Interviewer: What is the target?

Designer: It is uL14, a protein of the large ribosomal subunit, from Alphaproteobacteria. The site is a patch of strands and neighbouring loops, mixing hydrophobic side chains with lysines.

Interviewer: The target sequence is: MIQMQTRLNVADNTGAKNVMCIKVLGGAGRRFAVPGDVIVVSVKSALPKTKGAKVKKGAVHKALVVRSAKGLKRNDGSLIAFSENAAILLKADGEPLGTRIFGPVPKELRQGYMKVVSLAPEVY

The starting binder, a nanobody, is: EVQLVESGGGLVQAGGSLRLSCVASGITIFNDVMAWYRQPPGNERDWVATIYGSMVFYADSVKGRFTVSRDNAKNTLYLQMNSLEPEDTATYYCWDIDRDIWGQGTLVTVSS

This is the structural model for those sequences.
Amino acid sequence: MIQMQTRLNVADNTGAKNVMCIKVLGGAGRRFAVPGDVIVVSVKSALPKTKGAKVKKGAVHKALVVRSAKGLKRNDGSLIAFSENAAILLKADGEPLGTRIFGPVPKELRQGYMKVVSLAPEVY
Amino acid sequence: EVQLVESGGGLVQAGGSLRLSCVASGITIFNDVMAWYRQPPGNERDWVATIYGSMVFYADSVKGRFTVSRDNAKNTLYLQMNSLEPEDTATYYCWDIDRDIWGQGTLVTVSS
């Protein structure tokens, strides 16, 4: 379950490596996020700026959940689950902060996040 | 009708202090993630601090010098800036992250 204090791997090339969820966005009382949800995160580890990082450790960003270990139940009753919880960082306008996405993303992201899907190497 | 309005910017000598305010209207901000950003002249917007509930996060460059607080009754977010340096010169913005609303900004100039 992705919720407040959940750690996530970063699946983009911003230089952030690990983040912690501060808040799940999307309405009052939301506690859990699934792929496709936007969360607010604090960067817990990052590459140094000298190695091309676009973010600093401790910085707070919006992030899009792209993978969940608990998974996502689809309308046909199937479950798509991943080996990790992962997110990508977003700019203030909601666009990806990075230019590359690592690893697969679920096809549900096509609804609202077509840029993310286009940058991903695989879509499940 | 929903807006955030920053104020309190101005010219200050290095080592001085300013308190910035961000007043929200048309919304209640106390359950939202609120942030301060700044944009130095000719540069991109840079994160300064974030507050959510009792949690406050600061950029390393301002930690120990800047303090975020808020007054929920006045629907106002504050940024207390102490020990100002010329590198702190920027337009300061508040941001309601939940609602994706920015204020117009307030200019802070720190002279040597």

With each chain numbered sequentially, how do they meet?

Designer: The binder's W47, T50 and F57 gather around the target's V60. Its V33 and Y52 lie against the target's K23, which forms a salt bridge with binder D98, while W95 and I97 meet the target's K62. All structures and outcomes here are computed predictions, not measurements. Each mutant is compared with the incumbent, the best design so far.

Interviewer: Do the binder mutations D32F and Y52F leave affinity intact?

Designer: No, predicted affinity drops. In CDR1, position 32 only grazes the target's K23 either way. In CDR2, F52 keeps the tyrosine's contacts with the target's I22 and K23. The contacts don't explain the loss, and neither mutation is kept.

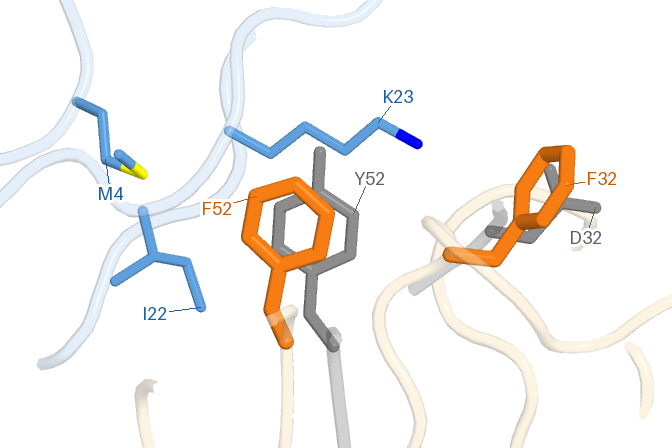
Y52F and D32F near the target's M4, I22 and K23, with old side chains gray, new ones orange and target residues blue. In every panel, a dashed line is a polar contact in that particular model; a bond that most other predictions lack is treated as absent in the text.

Interviewer: True or false: I97M with D98Q, in CDR3, would cost some binding.

Designer: False; the prediction is a gain. M97 still meets the target's K62, adds a backbone hydrogen bond to it and reaches V40. Q98 trades the K23 salt bridge for contact with the target's L25, and binder Y52 replaces N31 in hydrogen bonding to K23. Flexible methionine may fit better than branched isoleucine, though the credit can't be divided. This becomes the incumbent.

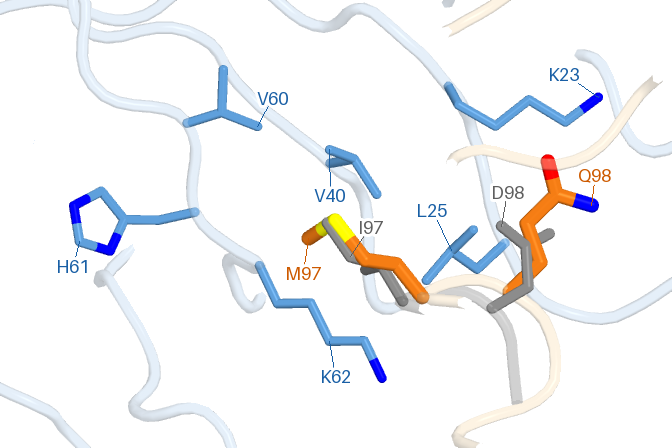
I97M and D98Q with the target's K23, L25, V40 and K62.

Interviewer: What is the net effect of Y52D with D100W?

Designer: A large predicted loss, with no reliable placement of the binder. Y52D removes the ring and hydroxyl that engage the target's K23. D100W adds bulk where CDR3 only skims the target's K62 and A92. Either could be responsible.

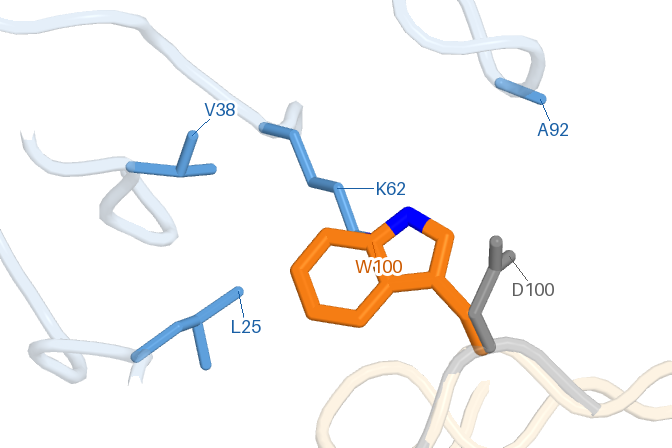
D100W laid onto the incumbent's pose, near the target's K62 and A92.

Interviewer: Does F57V help or hurt?

Designer: It hurts badly in the prediction. F57, in CDR2, spans the target's I22, S42 and V60, and with valine no convincing complex emerges. Valine is hydrophobic too, but probably too short to cover that surface.

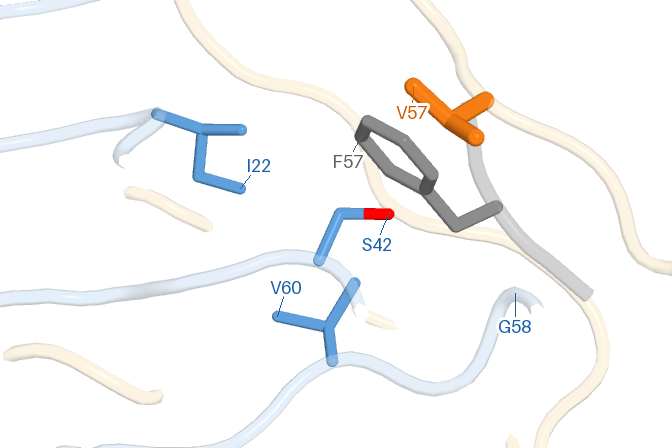
F57V beside the target's I22, S42 and V60.

Interviewer: Do T50P and F57L give better affinity than the incumbent has?

Designer: No, far poorer predicted affinity, and the binder's position is uncertain. T50 rests against the target's V60, and proline could distort the binder strand there. Leucine also removes the ring at 57, so the causes can't be separated.

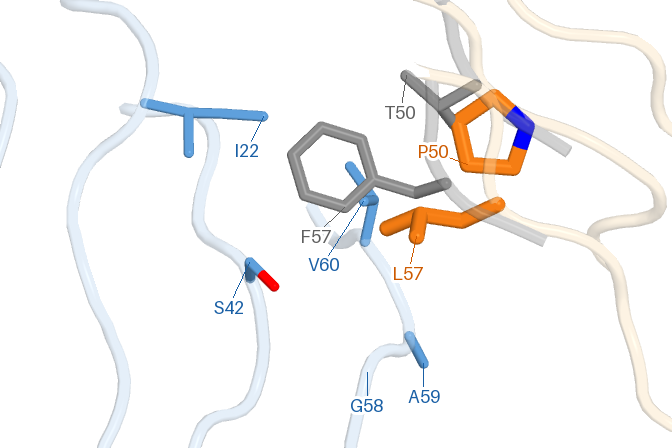
T50P and F57L with the target's I22, S42 and V60.

Interviewer: How would F57I change the interaction?

Designer: It is expected to weaken it greatly, again without a trustworthy pose. Isoleucine is larger than valine yet does no evident good. I infer that the target's I22 and V60 favor a broad, flat ring.

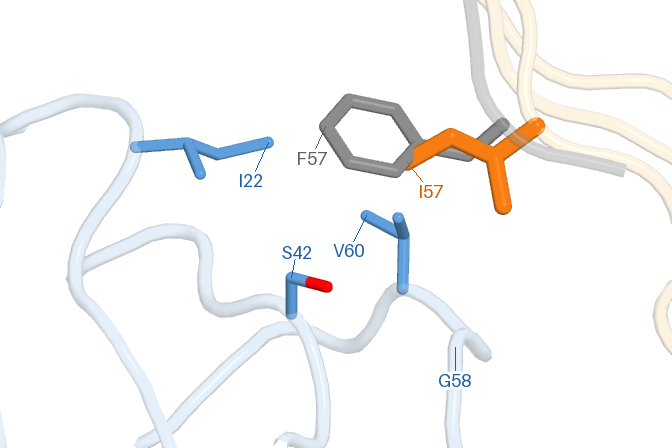
F57I beside the target's I22, S42 and V60.

Interviewer: Does D100L leave affinity intact?

Designer: No, computed affinity falls sharply. Leucine touches the target's K62 more than aspartate does, but binder M97 loses its packing against K62 and shifts toward V60 and H61. Removing a negative charge near a lysine may also matter. A new contact can come at a neighbour's expense.

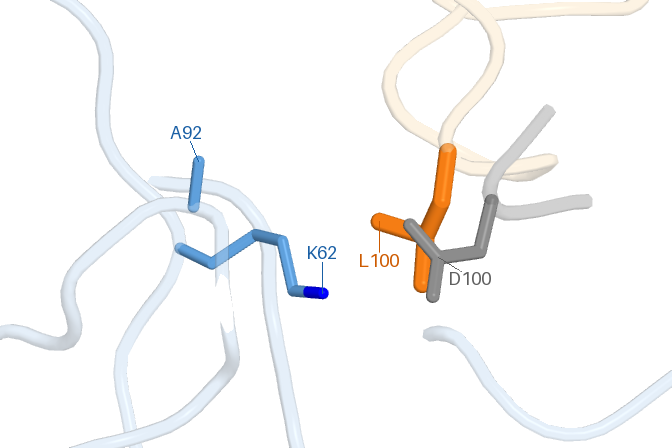
D100L near the target's K62 and A92.

Interviewer: True or false: Y52V would cost some binding.

Designer: True, binding is lost in the model. Valine touches the target's I22 but gives up the packing and hydrogen bond with K23, and binder F57 loses the target's S42. A ring probably lies along the lysine's hydrocarbon stem better than valine can.

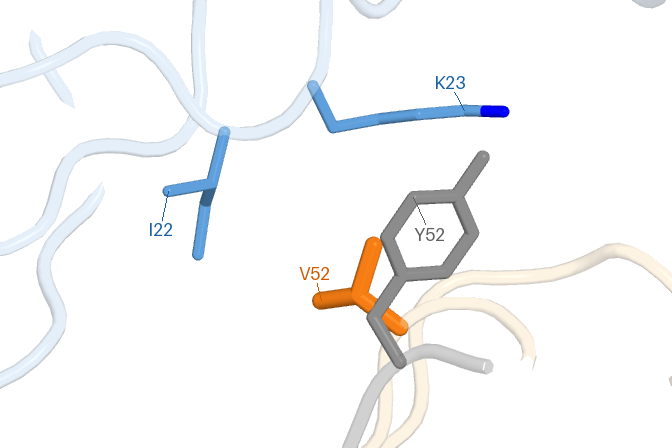
Y52V with the target's I22 and K23.

Interviewer: What is the net effect of V33P with F57W?

Designer: A predicted net gain. P33, in CDR1, keeps valine's contact with the target's K23, and W57 covers I22 and V60, though not S42. Binder Y52 loses its hydrogen bond to K23, while Q98 gains one to the target's G26 backbone. The larger ring may cover the patch better, or proline may steady its loop. Both mutations enter the incumbent.

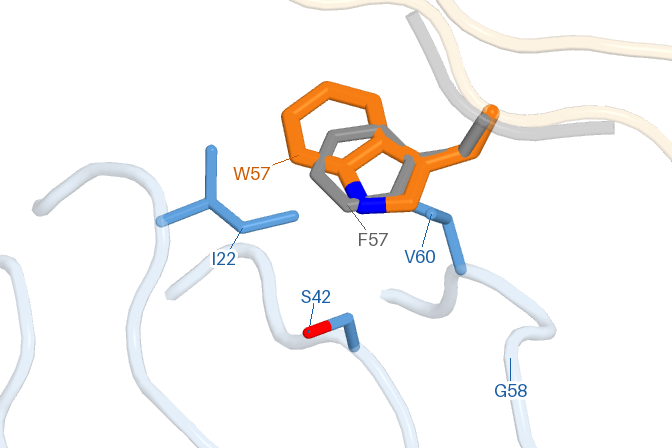
F57W with the target's I22, S42 and V60.

Interviewer: Does W57Y with M97E help or hurt?

Designer: It hurts severely by prediction, leaving no dependable pose. Tyrosine offers the target's I22 and V60 a smaller, more polar ring. Glutamate might seem to suit the target's K62, but it puts a charge where methionine meets hydrophobic V40. Either mutation could be the cause.

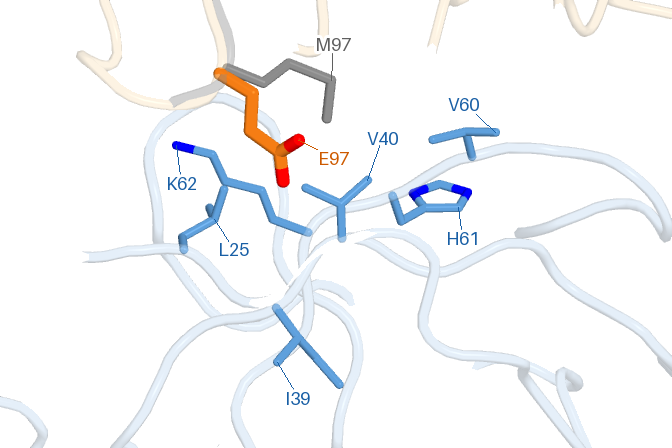
M97E laid onto the incumbent's pose, among the target's V40, V60 and K62.

Interviewer: Does Q98D give better affinity than the incumbent has?

Designer: Yes, better predicted affinity, and it is kept. This restores the starting residue, but in a new role. Instead of pairing with the target's K23, D98 holds glutamine's L25 contact and hydrogen bonds to the backbone of G27 as well as G26. Binder P33 also reaches the target's V40. A short carboxylate plausibly suits this glycine loop's exposed backbone amides.

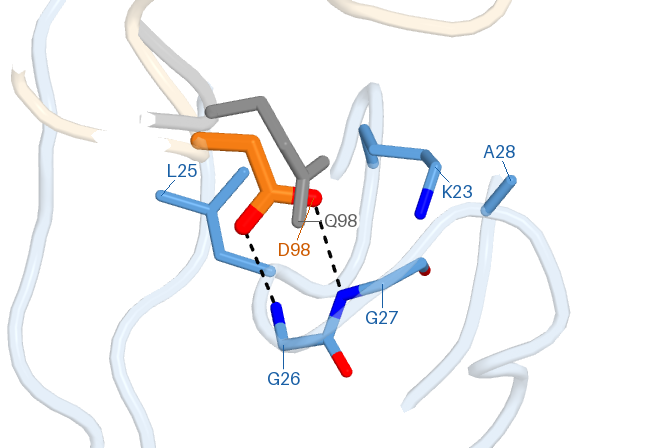
Q98D beside the target's L25, G26 and G27.

Interviewer: How would P33K change the interaction?

Designer: It would weaken it greatly, according to the model, which can't place the binder with confidence. Proline fits against the target's K23 and V40. Lysine likely crowds that space and brings like charges together.

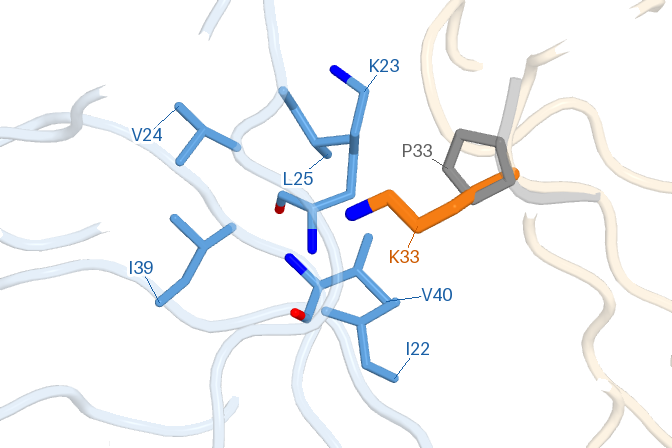
P33K laid onto the incumbent's pose, near the target's K23 and V40.

Interviewer: Do W95D and D98Y leave affinity intact?

Designer: No, predicted affinity plunges, and the pose is unresolved. W95D strips away the CDR3 ring that meets the target's K62 and A92. D98Y replaces the carboxylate bonded to the glycine loop with a bulky ring. Either might be enough.

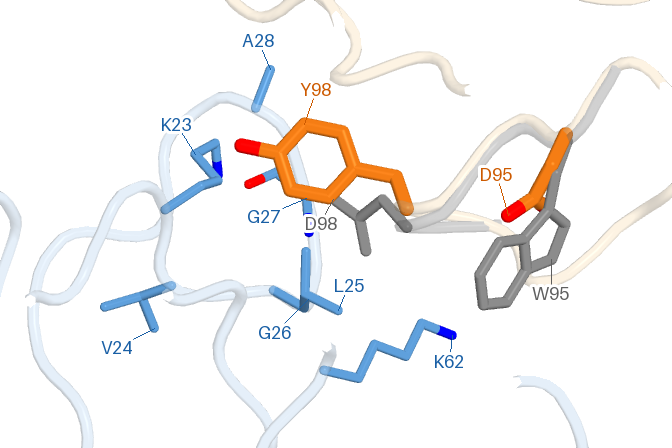
W95D and D98Y laid onto the incumbent's pose, with the target's L25, G26, G27 and K62.

Interviewer: True or false: Y52A with D98T would cost some binding.

Designer: True, a great deal is predicted to go, and no credible complex remains. Alanine can hardly cover the target's I22 and K23 as tyrosine does. Threonine, though small and polar, may not reproduce aspartate's bonds to the target's G26 and G27.

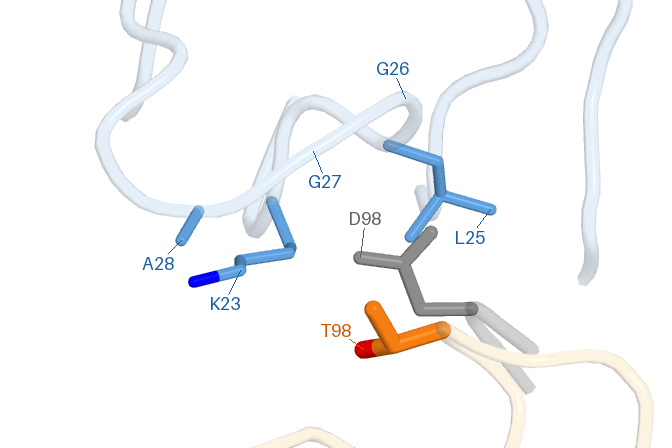
D98T beside the target's L25, G26 and G27.

Interviewer: What is the net effect of N31I with P33R?

Designer: A large net loss in computed binding, with the docking in doubt. N31, in CDR1, touches the target's A28, and isoleucine makes that position hydrophobic. Arginine at 33 puts a long, positive side chain by the target's K23. I suspect the arginine, given lysine's result, but it isn't isolated.

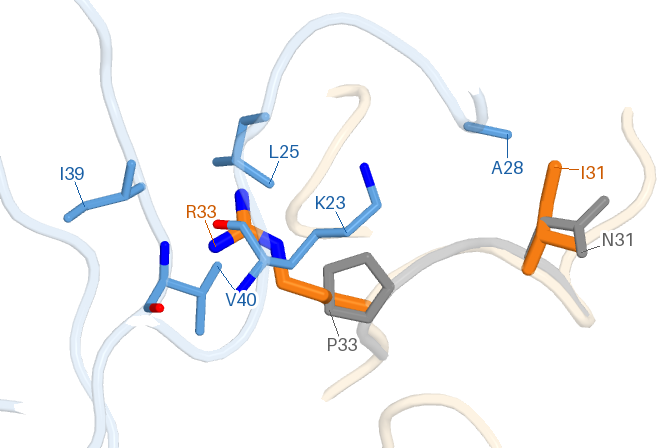
N31I and P33R laid onto the incumbent's pose, near the target's K23, A28 and V40.

Interviewer: Does N31L with Y52F help or hurt?

Designer: Neither; predicted binding is about the same. L31 meets the target's A28 just as asparagine does, and F52 keeps K23 while losing I22. The hydroxyl at 52 seems dispensable in this setting. The incumbent stays.

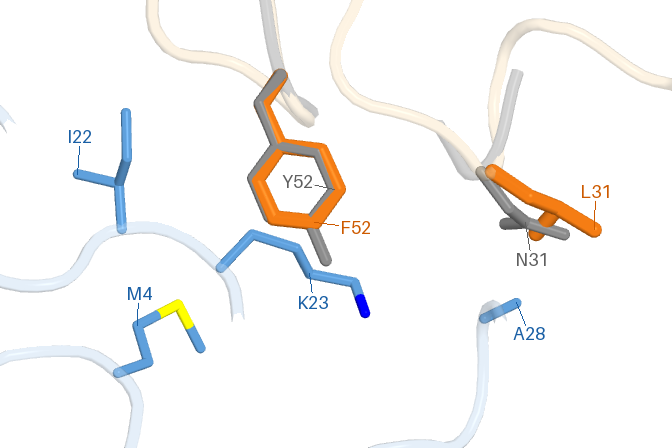
N31L and Y52F with the target's I22, K23 and A28.

Interviewer: Do Y52R and D98Y give better affinity than the incumbent has?

Designer: No, much poorer predicted affinity, with no settled pose. Arginine swaps the ring over the target's I22 and K23 for a charge that may repel the lysine. Tyrosine again removes the carboxylate facing the target's G26 and G27. Their separate effects are unknown.

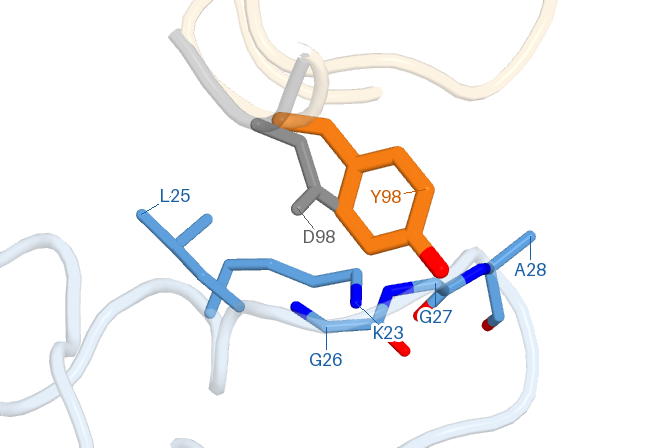
D98Y laid onto the incumbent's pose, beside the target's L25, G26 and G27.

Interviewer: Which design is best overall?

Designer: The one carrying V33P, F57W and I97M, with aspartate back at 98. It is predicted to bind far better than the start, with a confidently modelled interface. Its sequence is: EVQLVESGGGLVQAGGSLRLSCVASGITIFNDPMAWYRQPPGNERDWVATIYGSMVWYADSVKGRFTVSRDNAKNTLYLQMNSLEPEDTATYYCWDMDRDIWGQGTLVTVSS

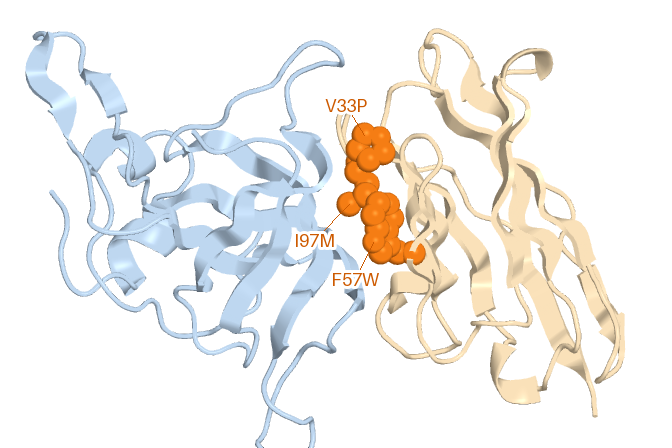
The whole final complex, with the target pale blue, the binder pale orange and side chains that differ from the start as orange spheres.

Interviewer: What does this target want from a binder?

Designer: The predictions favor aromatic rings over its hydrophobic strand residues: tryptophan or phenylalanine at binder position 57 for the target's I22 and V60, and tyrosine, or perhaps phenylalanine, at 52 along K23. Position 33 suits a compact, uncharged residue against the target's K23 and V40.

In CDR3, they favor methionine at 97 between the target's V40 and K62, and aspartate at 98 for the G26 and G27 backbone. The best design also retains W95 against the target's K62 and A92, and D100, now in a salt bridge with K62. Its W47 and T50 flank the target's V60, and framework Y37 and W102 meet A92.

The predictions disfavor branched aliphatic side chains at 57, valine at 52, lysine at 33 and leucine at 100. Arginine near the target's K23 and tyrosine at 98 also look unpromising, though those appear only alongside other mutations.